The target is a BON domain-containing protein from Chloroflexota.

Target sequence: MMARGAGPAVEAGIERYEIRIKGLLDERWAGHFEGLDIVHERAGTTRLAGPLADQAALYGVLNRLRDLGITLVSVRTIPADGGQS

Starting nanobody, numbered sequentially along the chain: QVQLVESGGGLVQAGDSLRLACAASGITGSLKYMGWFRQAPGKEREYIARINTGGGSTYYADSVKGRYTISRDNAKNTAYLQMNSLKPEDTANYYCAASDRYGLVDTEGLYKYWGQGTQVTVSS

Backbone model:
């Protein structure tokens, strides 16, 4: 039998990320981040969150932030399914 | 330029479930957030749930977390609020709200568009 058992089923390559930046992201620049949730925070930061296809997509977002002169606060992965823990 | 219409309210017993719908029409492609507020008699309006139209992130107030689920159907421009394990304390007028701007999502002034409200009454 030539069955190639796959390991646990994994949604290939897609991770949800949370990216926090200093400042309130201007509407003029928000189009650079289509597909991400954008929420202003009372501390004067902005949260960008959502799925990115792969690491290249993540670095693409980070490079756009750099090109806009925006200070990065944090980057982390976040749960896809809303809290099975 | 966006109209919101709520439906699904009614009178139910404690422990029951209800599903509210908020249908958006007009120039809906500009919407950034859709959310739900509620106002119980004699109380201030409470921000209870939100869904972001971009990446689909959700928020729930502590008072409803674990019992309510917000979702959306992009093809129909409709947000839903599934309300489970209802309590008499959930009795309120429920308002759908939407914003075409980014901002502080728990602030009523951010939401330019409002439905007329749908009453939910939970007895006993």
């Amino acid at each position: 039998m030539m069955a190639r058992g796959a390991g646990p089923a994994v949604e290939a390559g897609i991770e949800r990320y949370e990216i926090r930046i200093k400042g309130l992201l201007d509407e003029r620049w928000a189009g650079h981040f289509e597909g991400l949730d954008i929420v202003h925070e009372r501390a004067g930061t902005t949260r960008l969150a959502g799925p990115l296809a792969d690491q290249a997509a993540l670095y693409g977002v980070l490079n756009r932030l750099r090109d806009l002169g925006i200070t990065l606060v944090s980057v982390r992965t976040i749960p896809a399914d809303g809290g099975q823990s | 330029q966006v109209q919101l219409v709520e439906s699904g309210g009614g009178l139910v017993q404690a422990g029951d479930s209800l599903r509210l719908a908020c249908a958006a029409s007009g120039i809906t492609g500009s919407l950034k957030y859709m959310g739900w507020f509620r106002q119980a008699p004699g109380k201030e309006r409470e921000y209870i749930a939100r869904i972001n139209t971009g990446g689909g992130s959700t928020y729930y107030a502590d008072s409803v977390k674990g019992r309510y689920t917000i979702s959306r159907d992009n093809a129909k421009n409709t947000a839903y609020l599934q309300m489970n394990s209802l309590k008499p304390e959930d009795t309120a007028n429920y308002y759908c709200a939407a914003s075409d701007r980014y901002g502080l999502v728990d602030t009523e002034g951010l939401y330019k568009y409002w439905g007329q409200g749908t009453q939910v009454t939970v007895s006993s």

All structures and binding effects here are computed estimates that no experiment has tested.

## Candidate 1

The nanobody receives L104I and G109S, both in CDR3. L104 lies against target H40, E41 and R42, while G109 has no steady contact. The candidate is predicted to bind worse, and the starting design remains the incumbent. No reliable pose emerges to show which mutation is responsible.

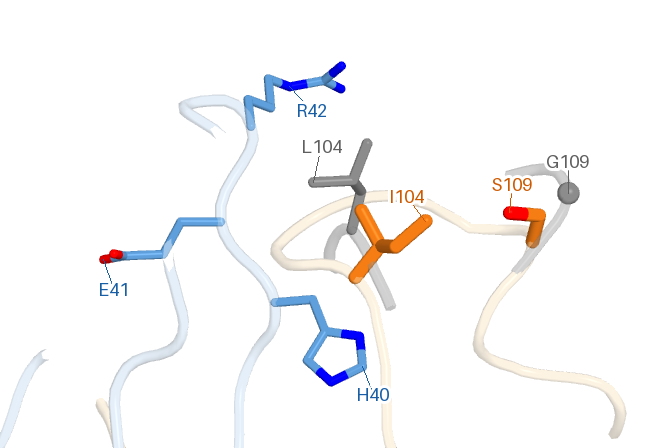
L104I and G109S near target H40, E41 and R42, with old side chains gray, new ones orange and target residues blue. Only one of the repeated predictions is pictured each time, with dashes for its possible hydrogen bonds; some don't hold up in repeat predictions, and the text doesn't count them.

## Candidate 2

G55N and S57R alter CDR2. Both original residues hydrogen-bond to target R16 and D37, and the G55 backbone also bonds to target G35. The predicted effect is strongly negative, with the binding geometry unresolved. Larger side chains may crowd the loop, and arginine could be repelled by R16.

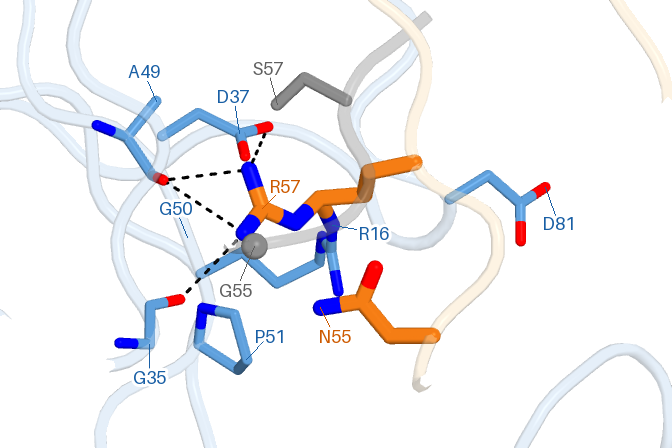
G55N and S57R beside target R16, G35 and D37.

## Candidate 3

Y33G and R50G remove two side chains. Y33, in CDR1, hydrogen-bonds to the target's I38 backbone and rests on V39; R50, in CDR2, has no consistent contact. This candidate is far inferior by the score and cannot be placed reliably. Losing the tyrosine's bond is one plausible cost, and two glycines may also loosen the fold.

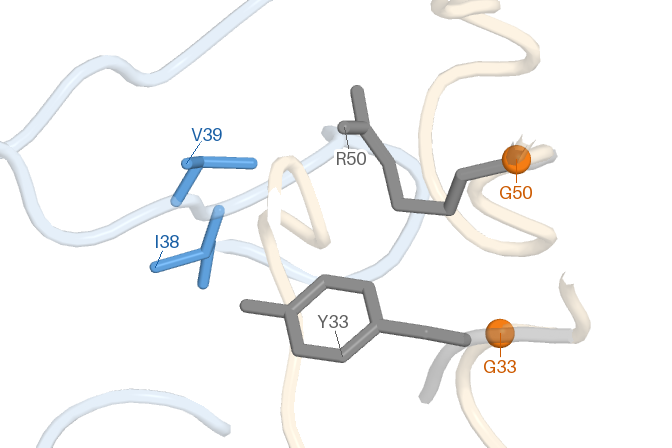
Y33G and R50G, overlaid on the earlier pose, with target I38 and V39.

## Candidate 4

Y102F comes with D106K in CDR3. Y102 touches target E27, A30, I38 and H40, and D106 forms a salt bridge with target R42. Predicted binding is worse, and the pose is uncertain. Lysine would bring like charges together at R42, though the missing tyrosine hydroxyl could also matter.

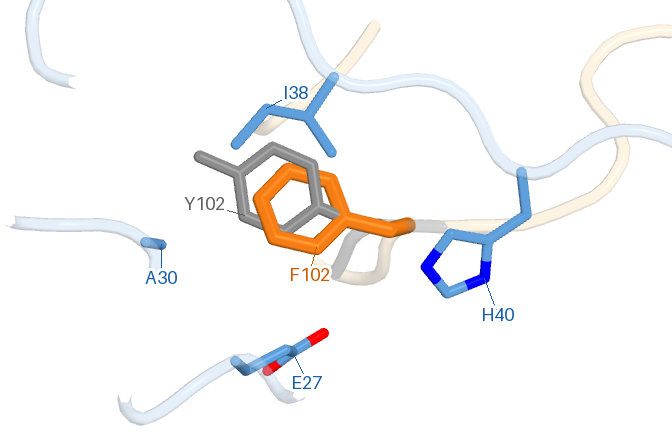
Y102F among target E27, A30, I38 and H40.

## Candidate 5

G55S and L104I change the glycine bonded to target R16, G35 and D37 and the leucine lying along H40 to R42. The predicted effect is large and negative. Without a trustworthy pose, contacts offer no explanation.

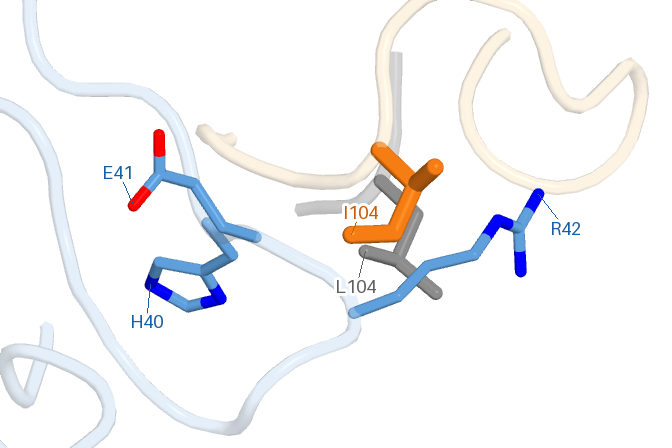
L104I, overlaid on the earlier pose, with target H40, E41 and R42.

## Candidate 6

Y102L joins L104I. The tyrosine sits against target E27, A30, I38 and H40, and the leucine against H40 to R42. The pair is predicted to bind better and becomes the incumbent.

L102 gives up A30, keeps the other contacts and gains a backbone hydrogen bond to E27. I104 touches the same residues as before. The smaller side chain at 102 may let CDR3 settle closer, although neither mutation is tested alone.

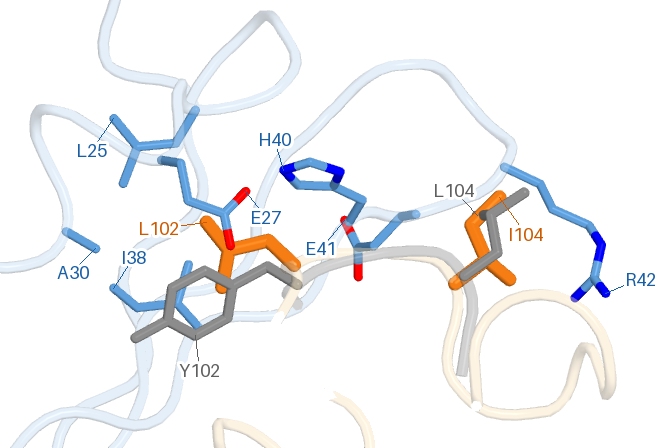
Y102L and L104I against target E27, I38, H40, E41 and R42.

## Candidate 7

The mutations are Y33R and G54F. Y33 bonds to the target's I38 backbone, and the backbone of G54, in CDR2, bonds to target D37. By the score, the candidate is far inferior. Its pose is unresolved, but arginine may not reproduce the tyrosine's bond, and phenylalanine may overfill the turn.

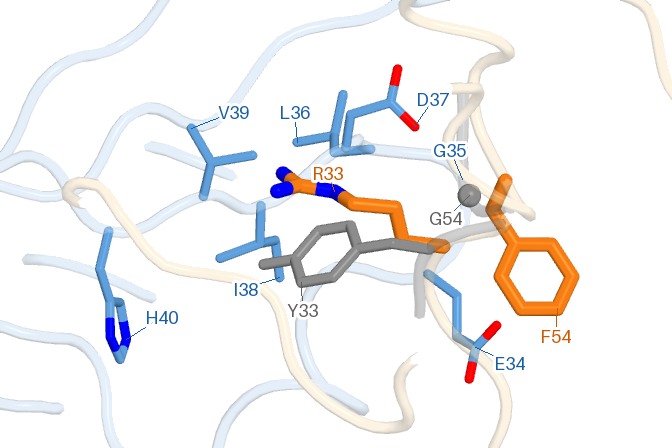
Y33R and G54F, overlaid on the earlier pose, near target D37 and I38.

## Candidate 8

N52T and G54S both lie by target D37, which N52 touches and G54 binds through its backbone. The predicted effect is negative. Yet both new residues hydrogen-bond to D37, and S54 also bonds to the target's L36 backbone. These contacts do not explain the decline; the turn may simply prefer glycine's flexibility.

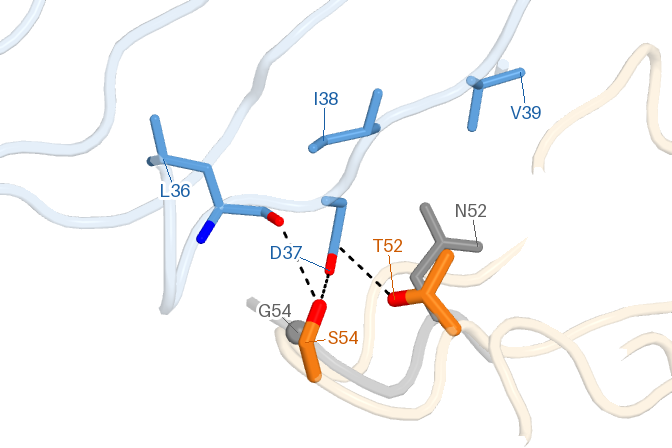
N52T and G54S beside target L36 and D37.

## Candidate 9

L102Y restores the starting tyrosine, alongside L110F. L102 contacts target E27, I38 and H40, whereas L110 has no stable partner. The candidate is predicted to bind much worse.

Y102 touches only A30 and I38, and F110 finds no steady contact. Binder G55 and G56 lose their bonds to target D37, and I104 leaves E41. This fits the inference that leucine seats the binder better, though F110 could act indirectly.

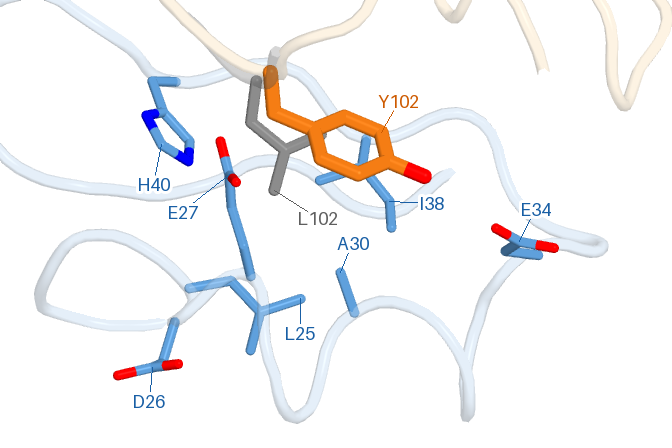
L102Y near target E27, A30, I38 and H40.

## Candidate 10

D100S and I104D move a negative charge along CDR3. D100 only grazes target E27, while I104 covers H40 to R42. The result is far inferior by the score.

S100 still grazes E27. D104 trades its packing for a salt bridge to R42, and binder R101 gains one to E27. Exposed salt bridges compete with water and probably fail to repay the lost nonpolar contact.

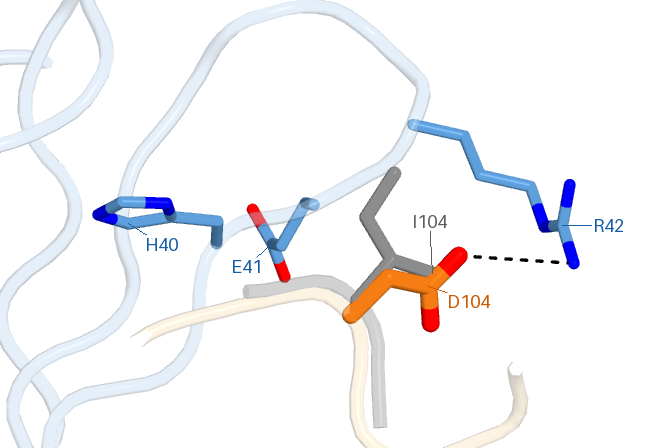
I104D beside target H40, E41 and R42.

## Candidate 11

G55S is paired with Y59N in CDR2. The G55 backbone bonds to target D37, and Y59 brushes target Q84 and S85. The predicted effect is positive, so both mutations enter the incumbent.

S55 rests on target G35, and N59 brushes S85. Binder R50 gains a salt bridge to D37, perhaps outweighing the lost contacts of Y33 with V39 and of N52 and G56 with D37. Since G55S fared badly in candidate 5, its value may depend on the surrounding sequence.

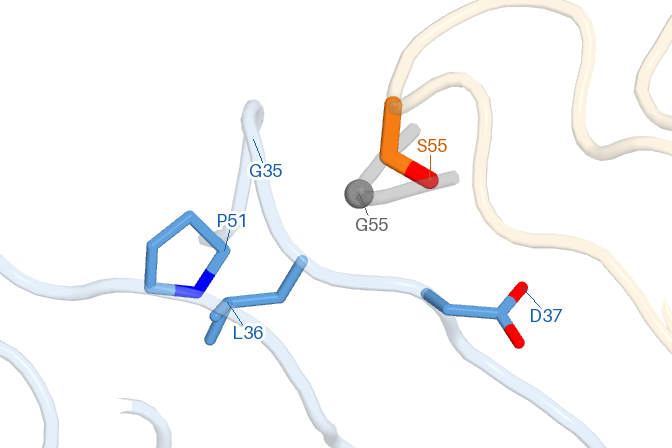
G55S near target G35, L36 and D37.

## Candidate 12

S55A and D106E replace the serine on target G35 and the aspartate salt-bridged to target R42. Superior by the score, this candidate takes over as incumbent.

A55 touches both G35 and L36, while E106 only skims R42. A small nonpolar group may suit this close approach to the target backbone, and the salt bridge appears dispensable. The individual contributions remain unknown.

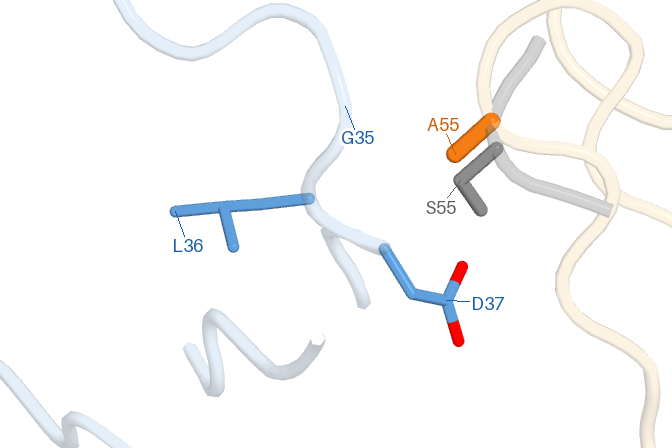
S55A against target G35, L36 and D37.

## Candidate 13

T58R and I104K each add a positive charge. T58, in CDR2, makes no lasting contact, and I104 lies along target H40 to R42. The candidate is predicted to bind far worse and has no dependable pose. Lysine may give up snug packing while placing its charge near R42.

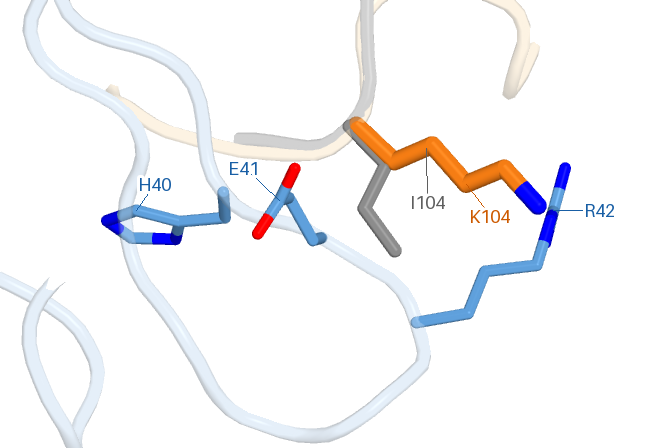
I104K, overlaid on the earlier pose, with target H40, E41 and R42.

## Candidate 14

R101H and G103F alter CDR3. R101 lies against target E27 in a salt bridge, and G103 makes a backbone-to-backbone hydrogen bond with target H40. The predicted effect is sharply negative, with placement uncertain. Mostly neutral histidine would weaken the charge pairing, and phenylalanine could hold the backbones apart.

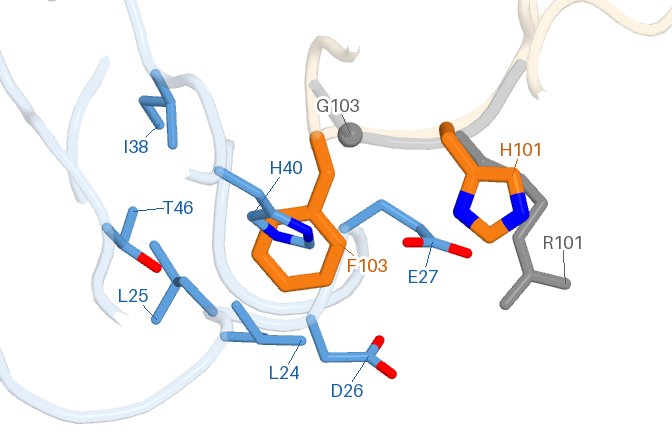
R101H and G103F, overlaid on the earlier pose, near target E27 and H40.

## Candidate 15

A55I accompanies R101H. A55 sits on target G35 and L36, and R101 pairs with target E27. The score rates this combination far inferior.

The pose shifts: I55 touches target G35 and P51, H101 has no steady contact, and binder S57 gains a bond to D37. The lost salt bridge and the extra bulk at 55 are both plausible causes.

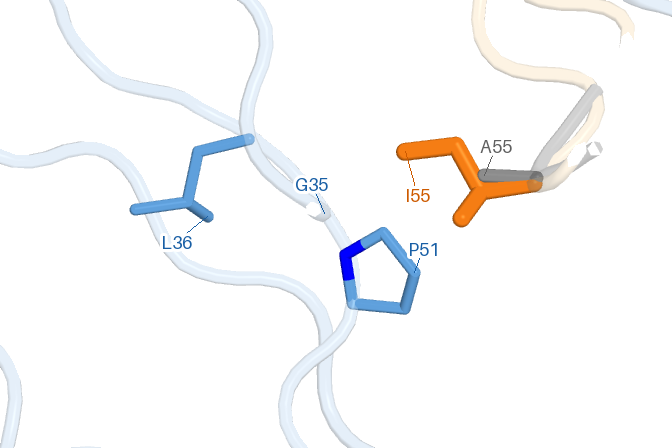
A55I with target G35, L36 and P51, the old binder overlaid on the new pose.

## Candidate 16

Y33T and N59S shorten two side chains. Y33 bonds to the target's I38 backbone, and N59 now rests on target S85. Predicted binding is much worse, and no clear pose forms. Threonine has a hydroxyl but probably lacks the reach to replace tyrosine.

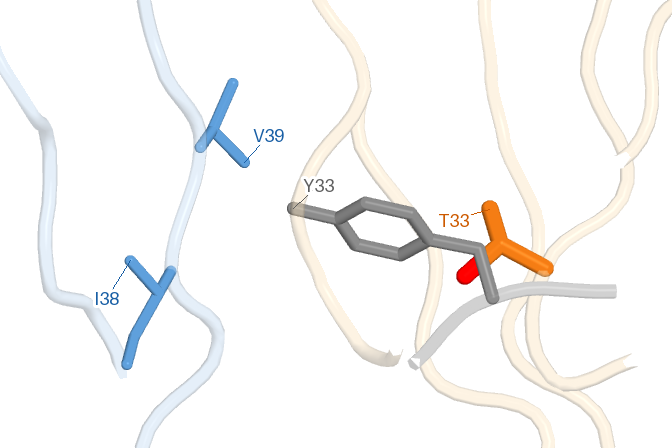
Y33T near target I38 and V39.

## Candidate 17

The mutations are S57G and G103S. S57 lies against target D37, and G103 pairs with the backbone of target H40. The predicted effect is heavily negative, leaving the geometry in doubt. Even a small side chain at 103 may disturb the pairing, though losing the serine at 57 could contribute.

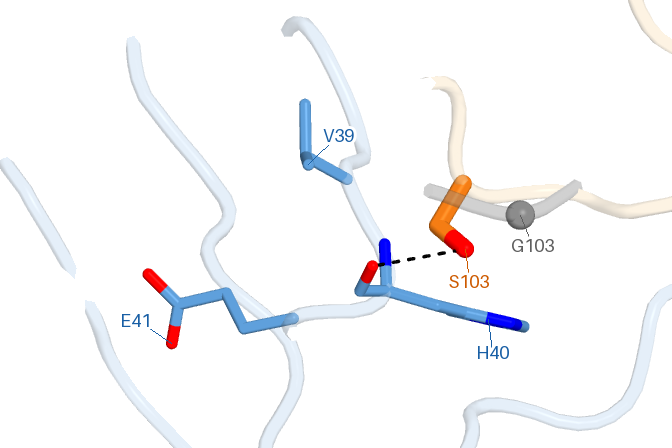
G103S beside target V39, H40 and E41.

## Candidate 18

A55Y and I104Q replace the alanine on target G35 and L36 and the isoleucine on H40 to R42. The candidate is predicted to bind far worse, so the incumbent stands.

Y55 hydrogen-bonds to target R16 and D37 and touches target G50 and P51, while Q104 keeps only R42. Binder K32 gains a salt bridge to E27 and G56 a bond to D37, but R50 and N52 lose their polar links to D37. The new contacts apparently do not offset those losses and the reduced packing at 104.

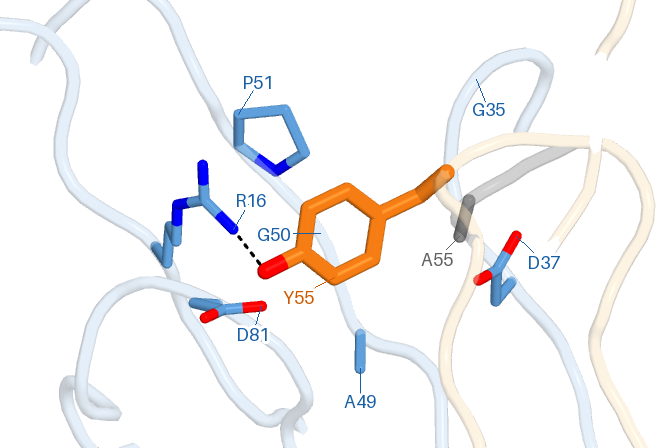
A55Y with target R16, D37, G50 and P51, the old binder overlaid on the new pose.

## What the predictions favor

The best design is candidate 12, carrying G55A, Y59N, Y102L, L104I and D106E. Its interface is modeled with confidence, and it is predicted to bind far better than the start.

Final sequence: QVQLVESGGGLVQAGDSLRLACAASGITGSLKYMGWFRQAPGKEREYIARINTGAGSTNYADSVKGRYTISRDNAKNTAYLQMNSLKPEDTANYYCAASDRLGIVETEGLYKYWGQGTQVTVSS

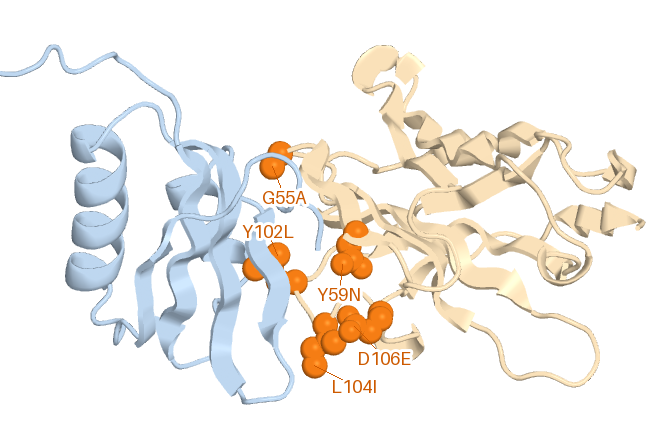
The final complex, with the target pale blue, the binder pale orange and side chains that differ from the start as orange spheres.

Because mutations come in pairs, single-position preferences are inferences. The predictions favor a binder that follows the target strand from D37 into the loop at R42. In CDR3, that means arginine at 101 for target E27, leucine at 102 against I38 and H40, and glycine at 103 for backbone pairing with H40. Branched nonpolar residues fit at 104 and 105, covering V39 to R42.

Binder Y33 supplies a long hydrogen-bond donor to the I38 backbone. Binder R50, N52 and S57 surround target D37 with a positive charge and small polar groups. A small residue at 55 fits against G35 and L36, and N59 reaches S85.

The predictions argue against charged or polar residues at 104, bulk at 55, and replacing Y33, G54, R101 or G103. Extra hydrogen bonds or salt bridges are a poor trade when they cost close packing.